Minibinder variants against the molybdopterin synthase catalytic subunit

The binder covered an exposed beta strand on the catalytic subunit of a bacterial molybdopterin synthase, together with a neighbouring helix and the loops nearby. This surface was largely hydrophobic in the middle, with charged residues around its rim. The structures and outcomes described here, including every statement about binding, were computed rather than measured.

Target sequence: MKLSLDKLIEKIKMHPEIGMIACHLGIVRGYSKSGEPIKYLKVKYNRRALIEIVNDLKRKPGIKEILVEIAEGERQIGEWIMVVLVAGDTREHTFLVLQQLVDLIKKKVTEKEEY

Starting binder, 77 residues: MSDKDAIKIGKNLFEIILEELIEMDKKGEKIEEKKFSFKIGNFKISFVAKDDDDSTTSLTMGKKDLEKQEEEKKKNQ

This is the structural model for those sequences.
């Protein structure tokens, strides 16, 4: 697994209007909500849906940058499947869009199969 | 302390918290919602860990310039 938060943050921190950077990391859990062990996940995602959602949310008030990485294929327990970074002018604007973005990715972009 | 230094410290704390969440998950412990906050220089770096959906747990990190703004708000309240 390659997580490069410092490279992502370096890419956006030179924006003078950024007052807040938030990062959401989705991680494979070892148990389902029913309590059964999970060995791994298989992940797929719709790249066009992701691009459209990101472009729409970049236009929200105060948003300066959005970066998203989604891992496809087999993901082991403890590995990340989604990294979402939102940079905005204020805490309120940034967290609102982060929450909306993560929810939309889960509903319209990713599909996960537990094994 | 610079923004780069604060970000580096925040990343290190993020990795420590991530390792703890993985260990809790291996033990079958539920991660309902845990909040962590650290003051690093003039910044407050906050983490929220929670069960995200049926198959994932999430860790969210946010940075803000806290010391300057919160001290002024406390005086007004």

In the starting model, the binder's third strand paired with the target through backbone hydrogen bonds to Ile21, Cys23, Leu25 and Ile27. Its first helix lay alongside, and an aspartate-rich loop met target Arg29, Lys106 and Lys112. Each round was compared with the template, meaning the best design up to that point.

Round 1. Valine in place of binder Lys63 gave a large predicted gain. The lysine had made a backbone hydrogen bond with target Ile21; valine kept it and also packed against Leu8 and Ile12 of the target helix. A beta-branched, nonpolar residue probably suited both the strand and its greasy surroundings better than a long, charged one. This variant became the template.

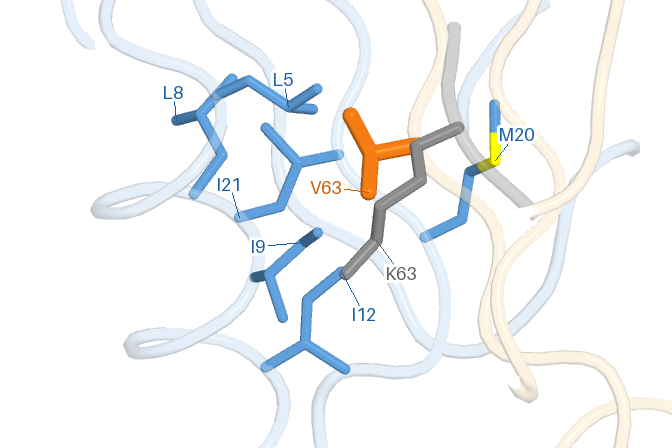
Valine (orange, new) in place of binder Lys63 (gray, old), with target residues including Leu8, Ile12 and Ile21 in blue. Only one of the repeated predictions is pictured each time, with dashes for its possible hydrogen bonds; only those that persist from model to model count as bonds in the text.

Round 2. With leucine in place of Phe14, tyrosine in place of Asp52 and glutamine in place of Ser55, the binder was far less likely to bind, by the model. Tyr52 reached target His24, Met82 and Val102 but gave up the aspartate's salt bridge to Lys106. Gln55 lost the serine's hydrogen bond to target Glu114, and position 14 went from a marginal contact to no consistent one. The lost polar pairings may have outweighed the added packing, although no single mutation could be blamed. The template was kept.

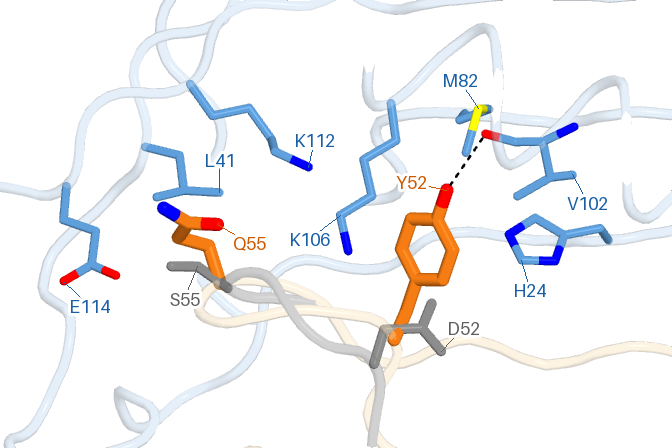
Glutamine in place of binder Ser55 and tyrosine in place of Asp52, near target His24, Val102, Lys106 and Glu114.

Round 3. Valine in place of binder Leu59 brought a predicted loss and was dropped. Both residues made the same backbone hydrogen bond with target Leu25. Elsewhere, binder Leu18 and Leu21 lost their packing on target Leu25 and Ile27, respectively, so the longer side chain may have helped to seat the first helix. Valine's preference for strands was apparently not enough here.

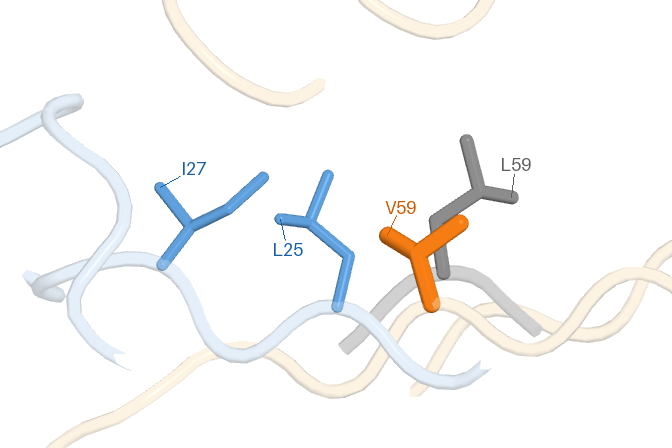
Valine in place of binder Leu59, beside target Leu25 and Ile27.

Round 4. The design with phenylalanine in place of Asp3 was expected to be a stronger binder. The aspartate, near the start of the first helix, had no lasting contact with the target. The ring lay against target Met14, Ile18, Gly19, Met20 and Ile21, probably covering a nonpolar patch that a carboxylate could not use. The mutation was carried forward.

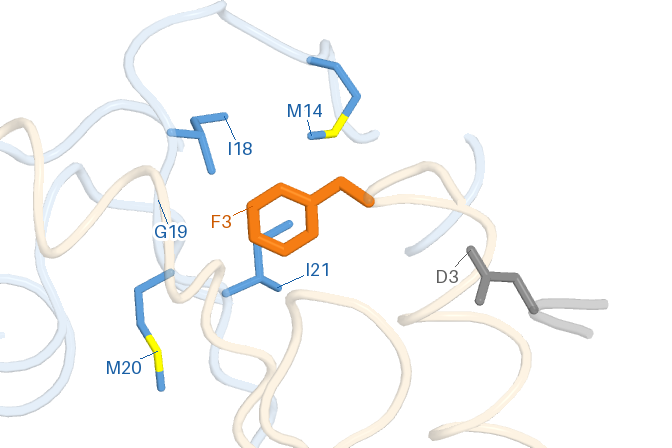
Phenylalanine in place of binder Asp3, with the old binder laid onto the new pose, among target Met14, Ile18, Met20 and Ile21.

Round 5. Leucine in place of Lys4, valine in place of Asp25 and glutamate in place of Lys64 together made the binder more likely to bind, by the model. Leu4 stayed against target Met14 but lacked the lysine's hydrogen bond to Ile12. Val25 traded a hydrogen bond to the backbone of target Gly30 for packing on Ile27. Glu64 formed a salt bridge with target Arg91, where two positive charges had been neighbours. Charge matching and nonpolar packing were both plausible causes, and all three mutations entered the template without their effects being separated.

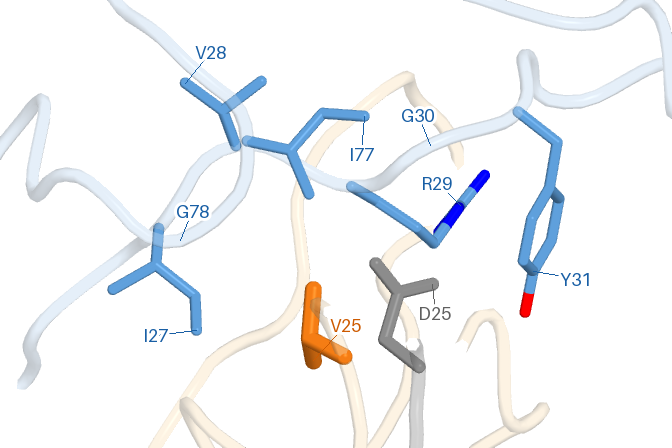
Valine in place of binder Asp25, near target Ile27, Arg29 and Gly30.

Round 6. Asparagine in place of Glu15, arginine in place of Lys30 and asparagine in place of Gln69 left the binder's predicted strength about the same. Asn15 removed a negative charge near target Asp6, and Arg30 rested on target Tyr31 as the lysine had. Asn69 kept target Thr90 but no longer reached Gly19 or Arg91. Small effects may have cancelled, and none of the mutations was retained.

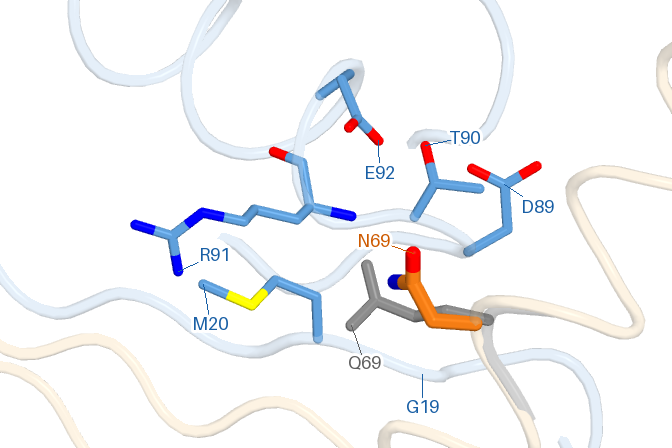
Asparagine in place of binder Gln69, with target Gly19, Thr90 and Arg91.

Round 7. Leucine in place of binder Phe14, this time alone, produced neither a predicted gain nor a loss, so the template stood. Either side chain packed on target Leu5 and Leu25, suggesting that an aromatic ring was unnecessary. This pointed toward the loop mutations as the trouble in round 2, though the template had changed since then.

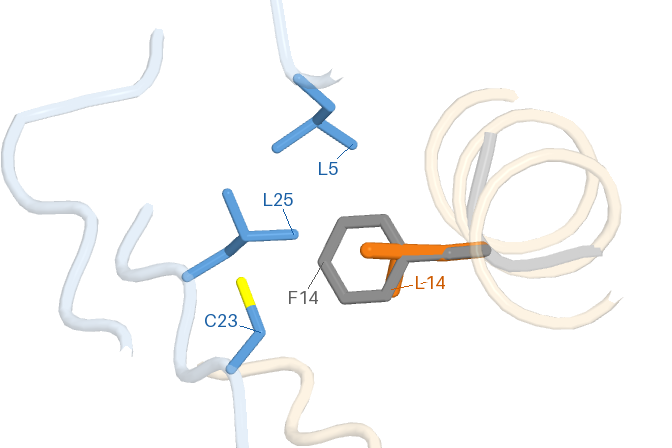
Leucine in place of binder Phe14, beside target Leu5, Cys23 and Leu25.

Round 8. With arginine in place of Lys11, the binder was about as likely to bind, by the model. From the first helix, both residues formed a salt bridge with target Asp6 and lay along Leu5 and Ile9. A positive charge on a long aliphatic stem seemed to serve in either form. Lysine stayed.

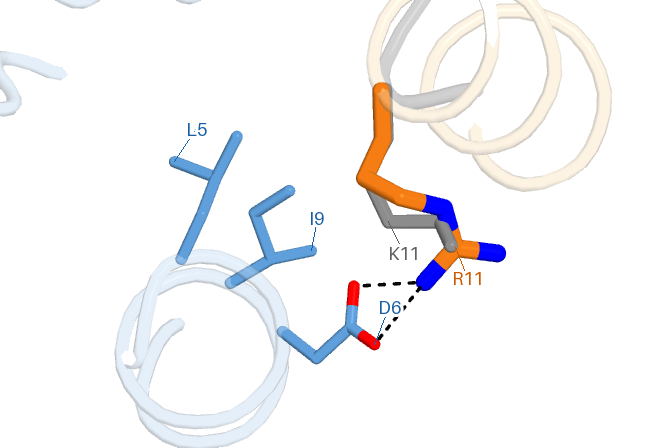
Arginine in place of binder Lys11, with target Leu5, Asp6 and Ile9.

Round 9. Valine in place of binder Ser58 made no clear difference to predicted binding and was set aside. The serine had only grazed the target strand, whereas valine packed on target His24. Binder Thr60 meanwhile lost its packing on that histidine, so one contact may simply have replaced another.

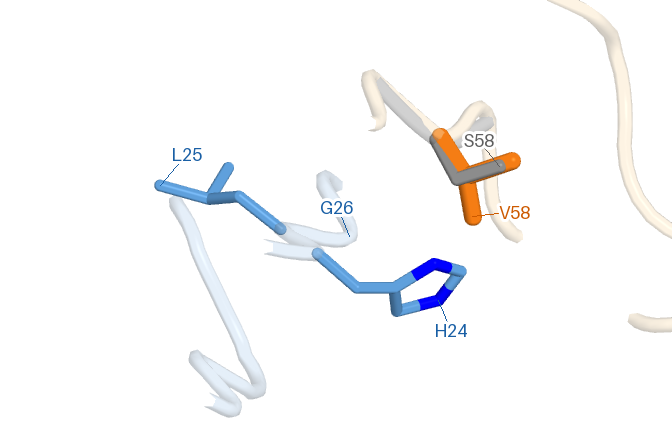
Valine in place of binder Ser58, next to target His24, Leu25 and Gly26.

Round 10. The binder carrying phenylalanine in place of Gln69 was expected to be about as strong as the template, which it did not replace. In the second helix, the glutamine had touched target Gly19, Thr90 and Arg91, with a hydrogen bond to the arginine's backbone. The ring instead met target Glu17, Gly19 and Asp89, a mostly polar patch that probably offered little reward for hydrophobic bulk.

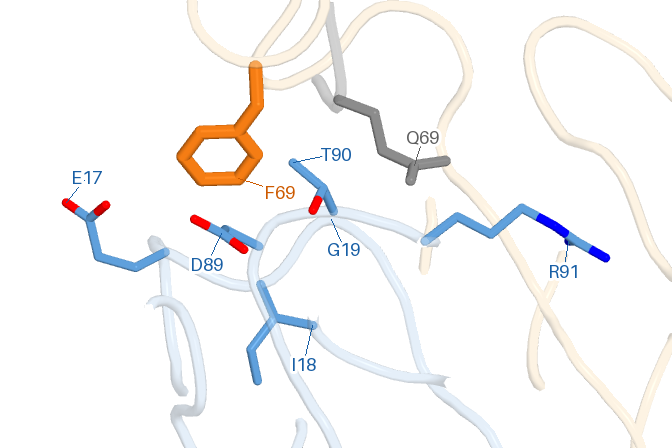
Phenylalanine in place of binder Gln69, among target Glu17, Gly19, Asp89 and Arg91.

Round 11. Aspartate in place of binder Glu64 was neutral in the prediction. The shorter acid preserved both the packing on target Met20 and the salt bridge with Arg91, suggesting that exact reach mattered little at this end of the strand. The template kept its glutamate.

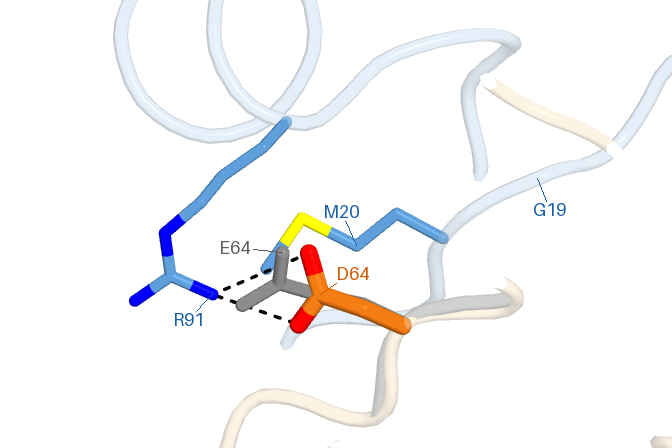
Aspartate in place of binder Glu64, near target Gly19, Met20 and Arg91.

Round 12. Isoleucine in place of Leu4, tryptophan in place of Phe14 and tyrosine in place of Ser55 left the binder no more or less likely to bind, by the model. Position 4 shifted from target Met14 to Ile9, and position 14 exchanged target Leu5 for Cys23 while keeping Leu25. Tyr55 held the serine's contacts, added target Tyr31, Ser32 and Ile38, and hydrogen-bonded to Glu114. However, binder Phe3 and Ile7 also came away from target Met14, perhaps offsetting the broader loop contact. The set was not adopted.

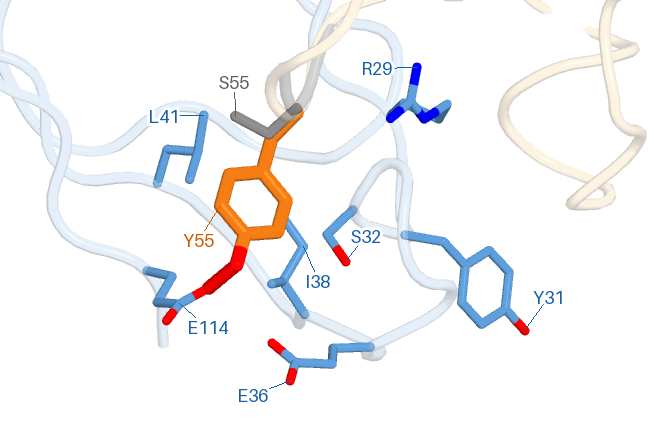
Tyrosine in place of binder Ser55, with target Tyr31, Ser32, Ile38, Leu41 and Glu114.

Round 13. Tyrosine in place of Asp53, glutamate in place of Thr56 and asparagine in place of Ser58 gave a binder of similar expected strength. Glu56 formed salt bridges with target Lys106 and Lys112, and packed on Ile81 where the threonine had packed on Ile27. Tyr53 only brushed target Lys33, on which the aspartate had rested, and Asn58 took over packing on target His24 from binder Thr60. The contacts did not explain why the new salt bridges brought no net benefit. The template was unchanged.

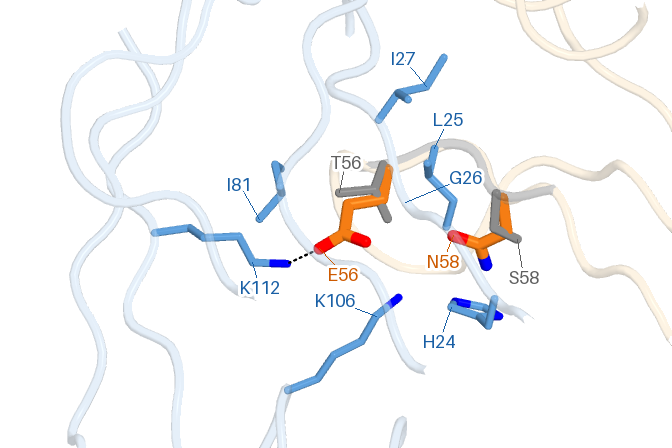
Glutamate in place of binder Thr56 and asparagine in place of Ser58, near target His24, Ile81, Lys106 and Lys112.

Round 14. With leucine in place of binder Ile7, predicted binding held level. Leucine maintained the packing on target Ile9 and Ile21 but missed Met14, while binder Phe3 picked up target Ile21. The two isomers appeared to cover this nonpolar surface comparably, and isoleucine remained.

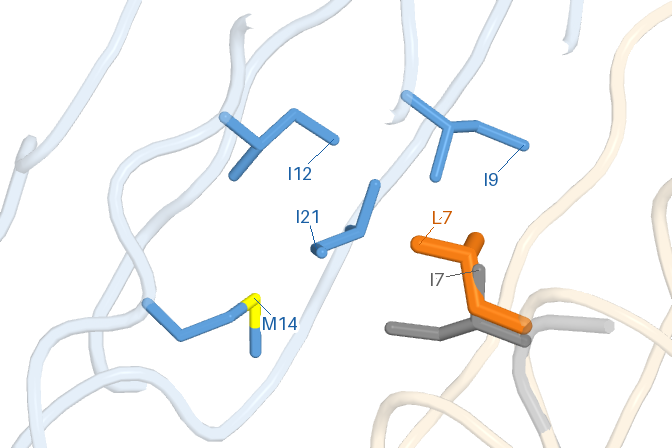
Leucine in place of binder Ile7, beside target Ile9, Ile12, Met14 and Ile21.

Round 15. Isoleucine in place of Lys34, alanine in place of Gln69 and leucine in place of Glu72 amounted to no predicted change for the binder and were not kept. Position 34 had no stable target contact with either residue. Ala69 shed all of the glutamine's contacts, and Leu72 merely skimmed the target where the glutamate had lain against Glu17 and Asp89. Either these second-helix contacts were worth little, or relief of charge repulsion made up for them.

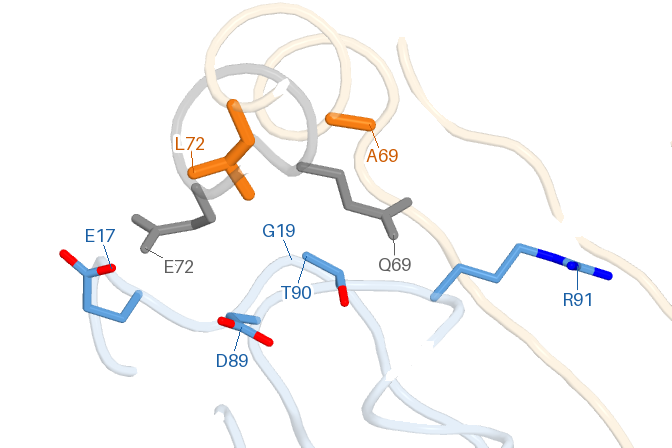
Alanine in place of binder Gln69 and leucine in place of Glu72, with target Glu17, Asp89, Thr90 and Arg91.

Round 16. Arginine in place of Glu72 was expected to make the binder neither stronger nor weaker. It removed the like-charge pairing with target Asp89 and hydrogen-bonded to the backbones of Glu17 and Asp89. Binder Gln69 lost its hydrogen bond to target Arg91 and its contact with Gly19, which may have evened the balance. The mutation was left out.

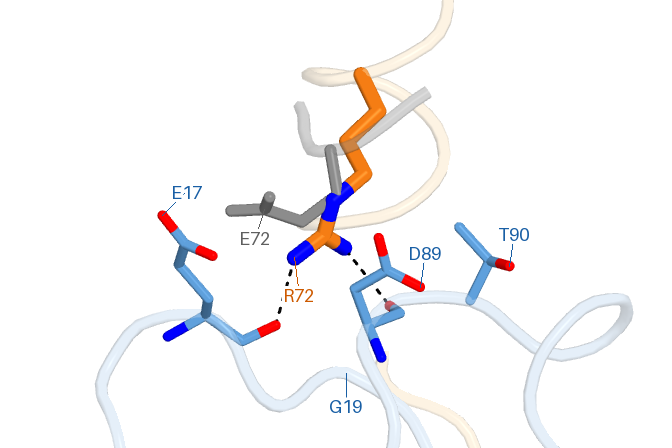
Arginine in place of binder Glu72, near target Glu17, Gly19, Asp89 and Thr90.

Round 17. A binder with isoleucine in place of Val25, histidine in place of Gln69 and leucine in place of Asn76 was, by the model, about as likely to bind as the template. Ile25 kept target Ile27 and extended to Arg29. His69 retained only target Thr90, and Leu76 lost the asparagine's faint contacts. A little more packing from the first helix may have balanced a little less from the second, and the template stayed as it was.

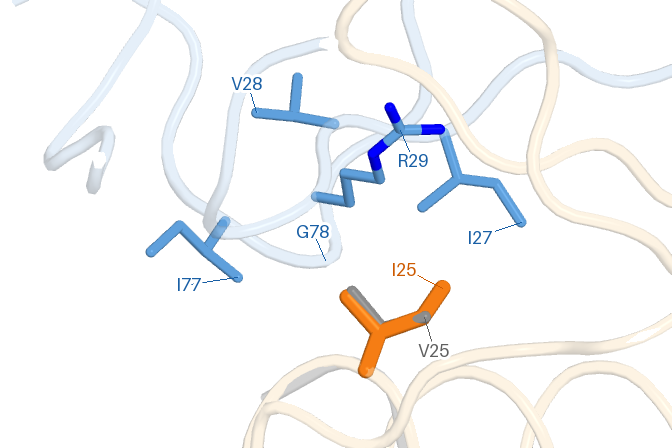
Isoleucine in place of binder Val25, among target Ile27, Arg29, Ile77 and Gly78.

The best design overall was the template from round 5, which carried Phe3, Leu4, Val25, Val63 and Glu64 and showed a large predicted gain over the start. Its interface was modelled with confidence.

Final binder: MSFLDAIKIGKNLFEIILEELIEMVKKGEKIEEKKFSFKIGNFKISFVAKDDDDSTTSLTMGVEDLEKQEEEKKKNQ

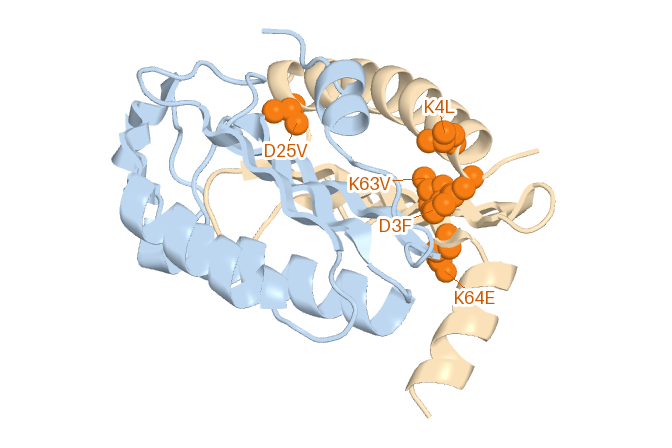
The whole final complex, with the target pale blue, the binder pale orange and the side chains that differ from the start as orange spheres.

For this target, the predictions favored a binder that paired its backbone along the exposed strand, from target Gly19 to Arg29, and covered the adjacent nonpolar surface. The clearest preferences were for valine over lysine at binder position 63, near target Leu8 and Ile12, and for phenylalanine over aspartate at position 3, against target Met14 and Met20. Nonpolar residues at binder positions 4 and 25 and an acid at 64 were favored as a group, with either acid able to pair with target Arg91. Binder positions 7 and 14 accepted alternative hydrophobic side chains, and position 11 accepted lysine or arginine opposite target Asp6.

The predictions disfavored shortening binder Leu59 to valine, as well as the combination that put tyrosine at 52 and glutamine at 55, making it prudent to keep the loop's pairing with target Lys106. Mutations at binder positions 58, 69 and 72 rearranged contacts without a predicted gain, so an extra contact or hydrogen bond alone was a poor guide. What the models rewarded most clearly was replacing a charged side chain with a hydrophobic one where it faced nonpolar target surface, while the strand pairing stayed intact.